# Tuning a helical minibinder against the small subunit of exodeoxyribonuclease 7

The target is the small subunit of bacterial exodeoxyribonuclease 7, an enzyme that degrades single-stranded DNA. The binding site runs along its helices, where hydrophobic side chains lie among charged ones.

Target sequence: MGETEAPARRFEEALAELEGIVQRLEKGELALEESLAAFERGIALVRQLSQRLAEVEQRVELLLKSDAGKLLLRPLPEGAG

The binder is a 65-residue minibinder with two helices.

Starting binder sequence: SDEKDAEKLSLIMLIPHVIKIIPRLIIELKKIAAEKKSPRARELAAILEKEREKLERRLRRVAKL

This is the structural model for those sequences.
Amino acid sequence: MGETEAPARRFEEALAELEGIVQRLEKGELALEESLAAFERGIALVRQLSQRLAEVEQRVELLLKSDAGKLLLRPLPEGAG
Amino acid sequence: SDEKDAEKLSLIMLIPHVIKIIPRLIIELKKIAAEKKSPRARELAAILEKEREKLERRLRRVAKL
């Protein structure tokens, strides 16, 4: 890690890995055990991406409760975030 | 904050591609479940259907924020 864009790069890497898994499965050249392992890896990647999205959602909600977020999305009360 | 804005943008831009890939995985899982009579493939397909629904719902919520 150490790059400001590391989260975006990991997301793109997960997407690329998932696409690779799907392409290998679509070719139909994997043995059954290899296919099941690839599917399990694919499901793990989907869960990771879903978790990252949930984390972003939580951070956006915190931003919405901050002063900056309230100016953009809540024209009514000003509260502590 | 710049990192968080970039991460949100990345997810909004890239998650729809993940959502498009998931049906392709489900199709292949169902083929294997039928062709190889694999209970494990059927289990994985059911899991992936639920994960797809969760991901679509979460993306919809985040995109509205």

All structures and binding outcomes here come from computer prediction, with nothing measured. Each candidate is compared with the parent sequence, the best design up to that point. Changes always refer to binder residues.

## 1. K8Y + E51I

Is the binder predicted to bind better or worse after K8Y + E51I?

Result: Worse. In helix 1, Y8 keeps the lysine's contact with target V56 and adds R59. In helix 2, I51 touches target V46 but gives up the glutamate's salt bridge to R47. The added packing may not repay that lost charge pair.

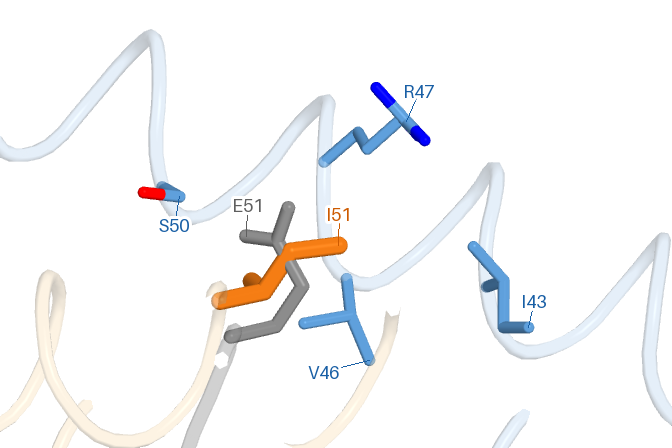
E51I near target I43, V46, R47 and S50, with the old side chain gray, the new one orange and target residues blue. Each close-up shows one of several predicted models, with close polar atoms joined by dashes; the text goes by what most predictions agree on, which may be fewer bonds.

## 2. K4D + R24Y

Does K4D + R24Y disrupt the binder's modelled association with the target?

Result: Yes, association is disrupted. D4 turns a like-charge encounter with target R59 into a salt bridge. However, R24 paired with target E19 and E26 and rested on V22, while tyrosine finds no stable partner. That loss probably outweighs the gain.

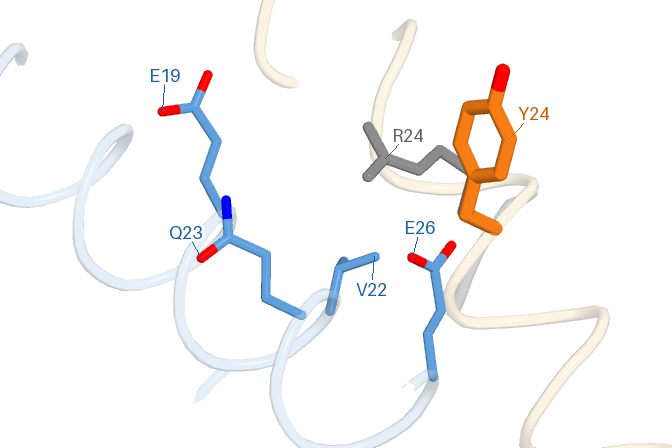
R24Y near target E19, V22, Q23 and E26.

## 3. L11W

What is the predicted impact of L11W on binding strength?

Result: Binding strength decreases. L11, in helix 1, sits against target F11, R52 and L53. Tryptophan loses L53, and nearby binder E7 loses its salt bridge to target R52. The large ring may fit this spot poorly.

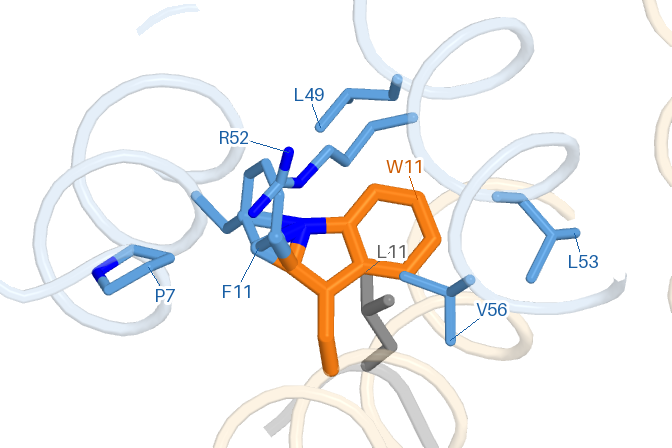
L11W among target P7, F11, L49, R52, L53 and V56.

## 4. V62A

Does predicted binding get worse or better with the V62A variant?

Result: Worse, most likely. Near the end of helix 2, V62 packs against target L53 and E57. Alanine only grazes E57, suggesting that a methyl group is too short to cover this surface.

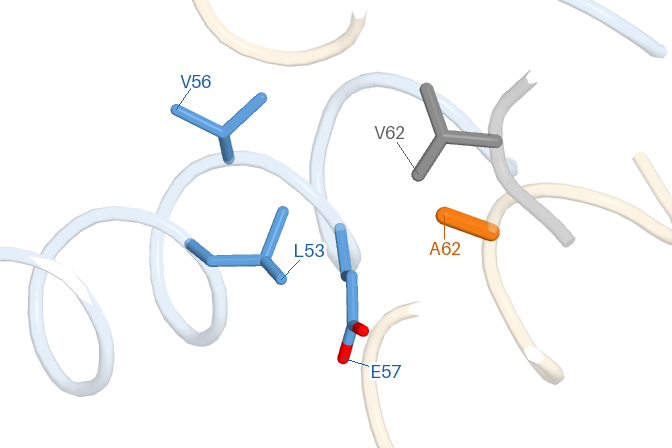
V62A near target L53, V56 and E57.

## 5. K4A + E28Q

Would the model have the binder binding better or worse after K4A + E28Q?

Result: Better. K4 sat close to the positive target R59, whereas A4 settles against L64. Further along helix 1, Q28 keeps the glutamate's contacts with target L25, E26 and F39 without opposing the charge of E26. Relief of repulsion at either position could explain the gain, and both changes enter the parent sequence.

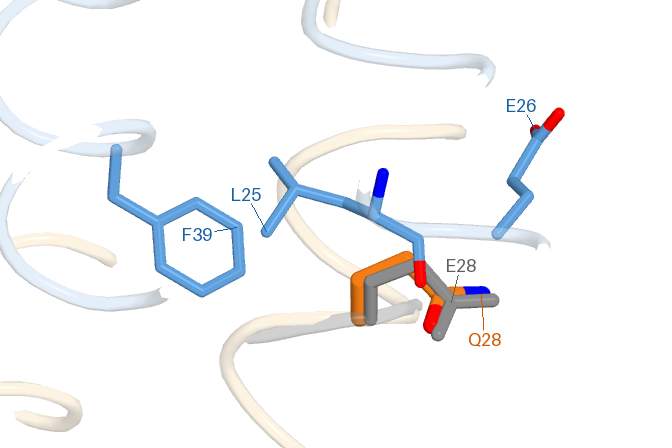
E28Q beside target L25, E26 and F39.

## 6. L11I + R24H

Is L11I + R24H expected to disrupt association with the target?

Result: Yes, severely. In this parent sequence, L11 lies against target L53, V56 and E57. Isoleucine, which branches closer to the backbone, keeps V56 and touches F11 instead of the others. The shorter, largely neutral H24 forfeits the salt bridges to target E19 and E26 and only brushes V22 and E26. Both changes could contribute.

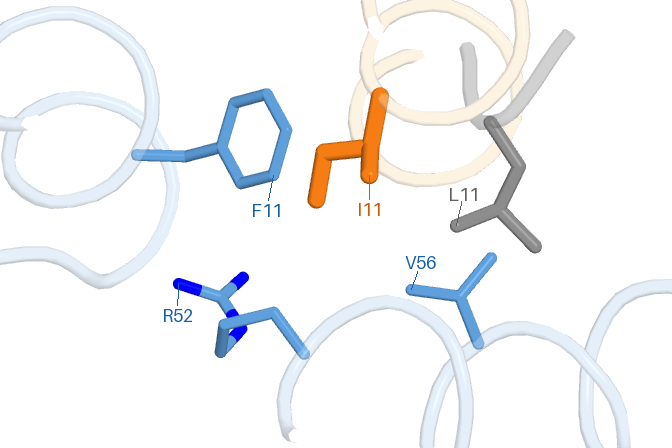
L11I near target F11, R52 and V56, with the old binder overlaid on the new pose.

## 7. I21L + V62K

How does I21L + V62K affect computed binding strength?

Result: Binding strength decreases. In helix 1, position 21 extends its contacts from target L18 to E19 and V22, but binder R24 loses its salt bridge to E19. K62 touches target E57 as valine did, forming no salt bridge despite its charge. Broader contact at 21 does not ensure a better design.

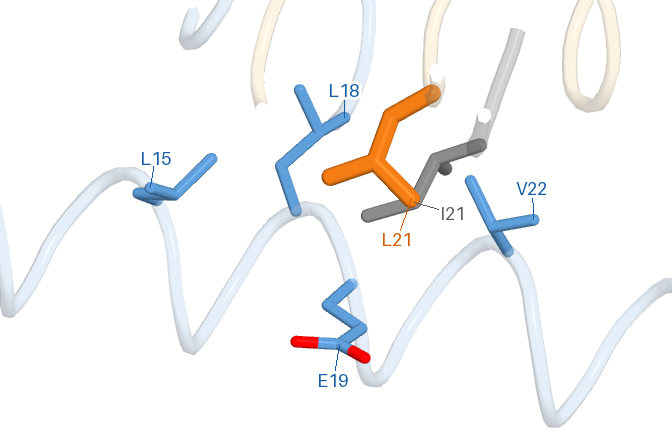
I21L near target L15, L18, E19 and V22.

## 8. L14D

Is binding predicted to get worse or better with L14D?

Result: Worse, most likely. Both leucine and aspartate touch target F11 from helix 1. The likely cost is chemical: a carboxylate gives up favorable contact with water to sit against a nonpolar ring.

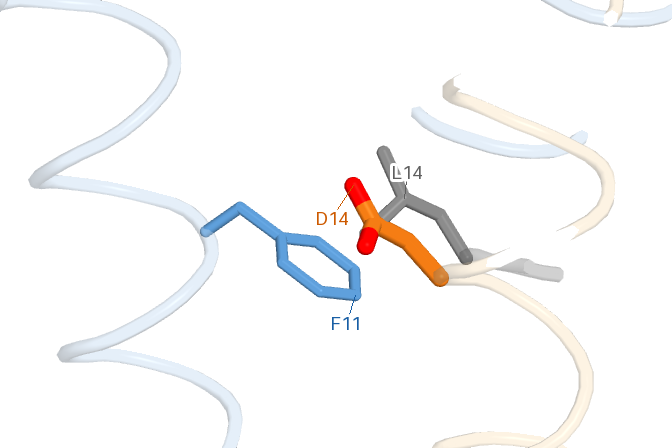
L14D beside target F11, with the old binder overlaid on the new pose.

## 9. L29A + L44H

Should we expect better or worse binding after L29A + L44H?

Result: Better. A29 still touches target F39, although binder L25 loses that contact. In helix 2, H44 keeps the leucine's contacts with target E40 and I43 and adds L36 and F39. A polar ring may suit this mixed surface, perhaps helped by the room alanine leaves. Their contributions cannot be separated, and both are carried forward.

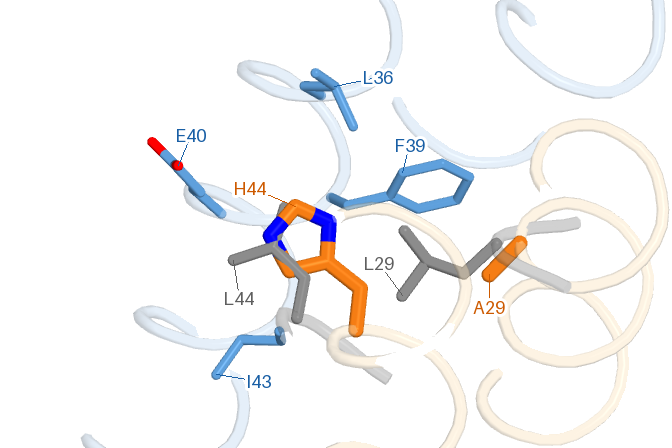
L44H and L29A around target L36, F39, E40 and I43.

## 10. L65M

Does L65M disrupt the predicted association?

Result: No, association is promoted. At the binder's C-terminus, methionine touches the same target residues as leucine: E57, V60 and E61. At the N-terminus, binder S1 gains a backbone hydrogen bond to target D67, while E3 and A4 meet L63 and L64. Other contacts, including binder E7's salt bridge to R52, disappear. The flexible methionine may let the binder settle differently, and it joins the parent sequence.

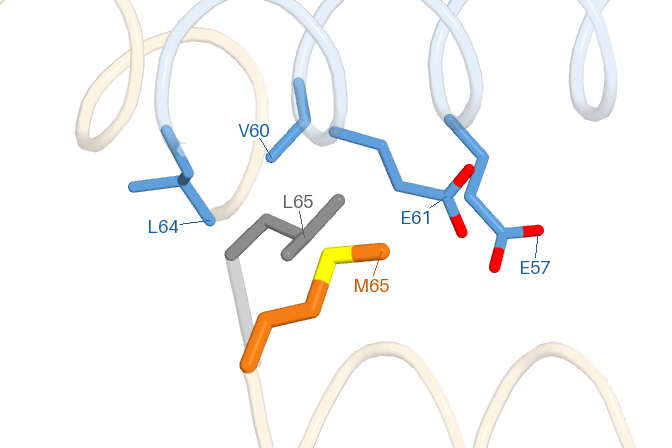
L65M near target E57, V60, E61 and L64.

## 11. L14D + I21L

What does L14D + I21L do to predicted binding strength?

Result: Binding strength decreases. D14 again places a charge against target F11, while position 21 keeps L18 and trades L15 for E19 and V22. The binder's N-terminal contacts with target L63, L64 and D67 vanish. Since L14D was unfavorable alone, it may be enough to explain this.

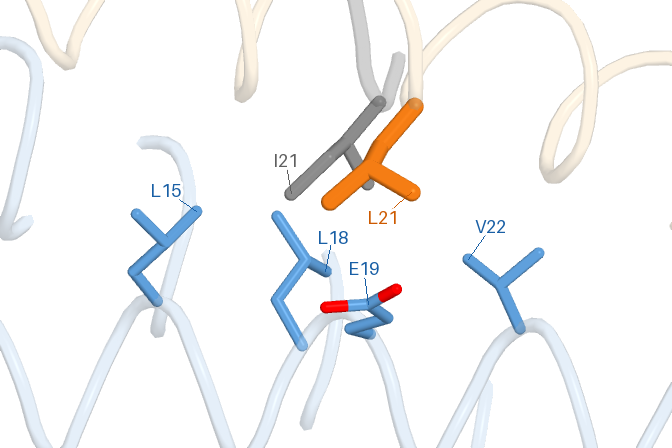
I21L near target L15, L18, E19 and V22.

## 12. L11M + Q28I

Does modelled binding get worse or better with L11M + Q28I?

Result: Worse, most likely. M11 keeps target L53 but exchanges V56 and E57 for F11 and R52, and the N-terminal contacts are lost. I28 retains the glutamine's neighbors, though a nonpolar side chain may be a poorer companion for target E26.

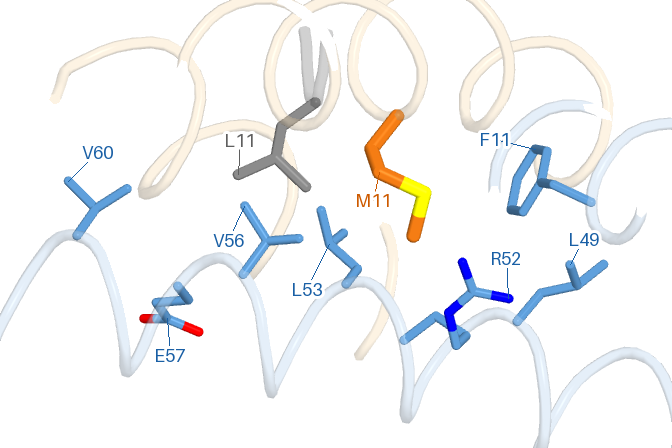
L11M among target F11, L49, R52, L53, V56, E57 and V60.

## 13. E3D + L11M

Would predicted binding be better or worse after E3D + L11M?

Result: Worse, apparently. Early in helix 1, the shorter D3 no longer reaches target L63, and the contacts with L64 and D67 also go. M11 keeps target L53 and V56, loses E57, and adds F11 and R52. The resemblance to the previous candidate suggests, without isolating it, that methionine here shifts the helix.

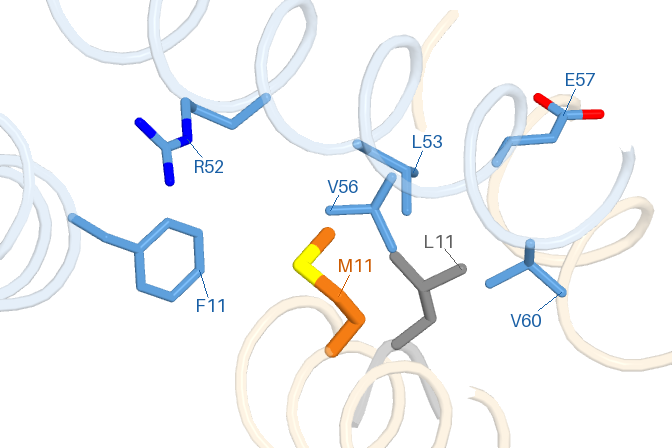
L11M among target F11, R52, L53, V56, E57 and V60.

## 14. L11I + L25E

Does L11I + L25E disrupt association in the model?

Result: Yes, and by a wide margin. I11 again leaves target L53 and E57, touching A8, F11 and V56. Binder L25, in helix 1, lay against target V22 and F39, but glutamate keeps only V22 and brings charge into a hydrophobic patch. Either change could be costly.

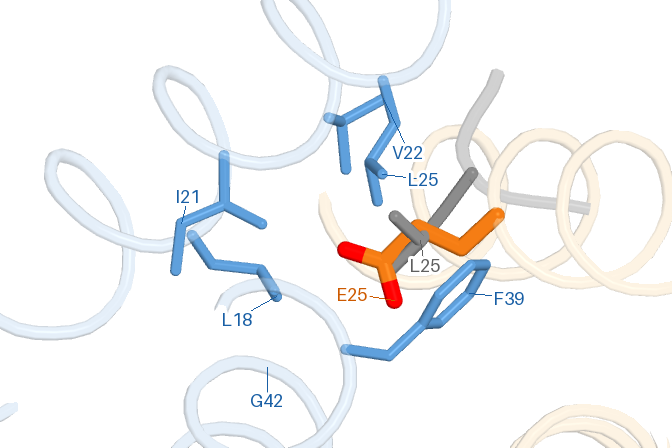
L25E among target L18, I21, V22, L25, F39 and G42.

## 15. L48D + R61K

What impact is L48D + R61K expected to have on binding strength?

Result: Binding strength decreases sharply. In the parent's helix 2, L48 rests on target I43 and R61 forms a salt bridge with E57. This candidate cannot be placed reliably on the target, so its contacts are unknown. Charging a hydrophobic position seems more disruptive than swapping one positive residue for another, but that is an inference.

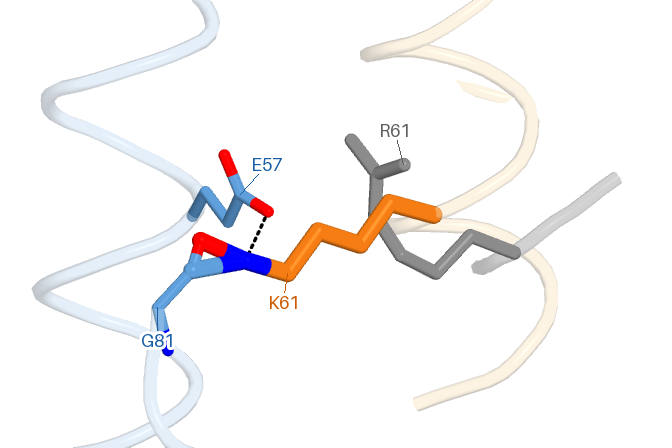
R61K with target E57 and G81.

## 16. R40K

Does computed binding get worse or better with R40K?

Result: Most likely neither. Early in helix 2, lysine keeps the arginine's contact with target L36 but loses its salt bridge to E40, which apparently contributes little. The parent sequence keeps R40.

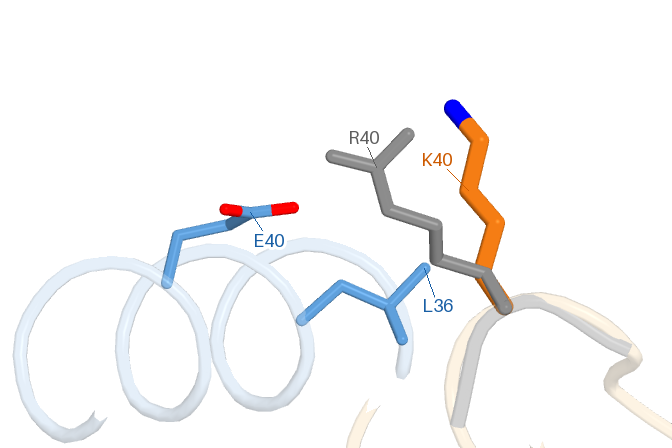
R40K near target L36 and E40.

## The final design

The best design is candidate 10, carrying K4A + E28Q + L29A + L44H + L65M. It is predicted to bind far better than the start, with a confidently modelled interface.

Final binder sequence: SDEADAEKLSLIMLIPHVIKIIPRLIIQAKKIAAEKKSPRAREHAAILEKEREKLERRLRRVAKM

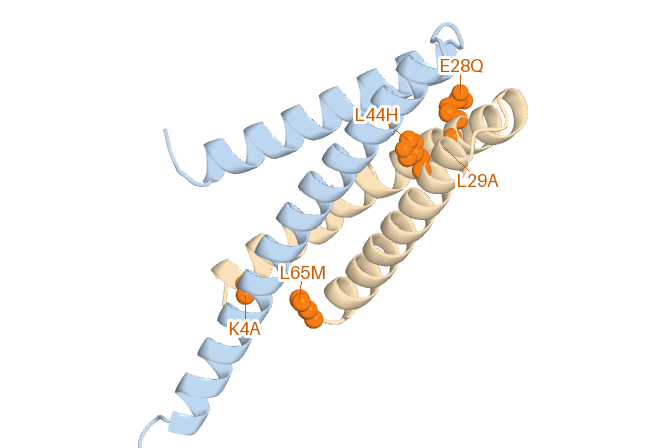
The final complex, with the target pale blue, the binder pale orange and the side chains that differ from the start as orange spheres.

## What this target wants from a binder

The predictions favor a hydrophobic stripe along both helices: binder L11 against target L53 and V56, L14 against F11, L25 against V22 and F39, L48 against I43, and V62 beside E57. Shape appears to matter, since every candidate replacing L11 fared worse, as did shrinking V62 to alanine. Flexible methionine is preferred to leucine at 65.

Around that stripe, the predictions favor arginine at binder position 24 for target E19 and E26, and glutamate at 51 for R47. They also favor neutral A4 and Q28, and small A29 with H44 near target F39. All of this evidence comes from paired changes. Position 40 accepts arginine or lysine.

The main things to avoid are acidic residues on the hydrophobic face (position 14, and probably 25 and 48), like charges beside target R59 or E26, and giving up the salt bridges at 24 and 51.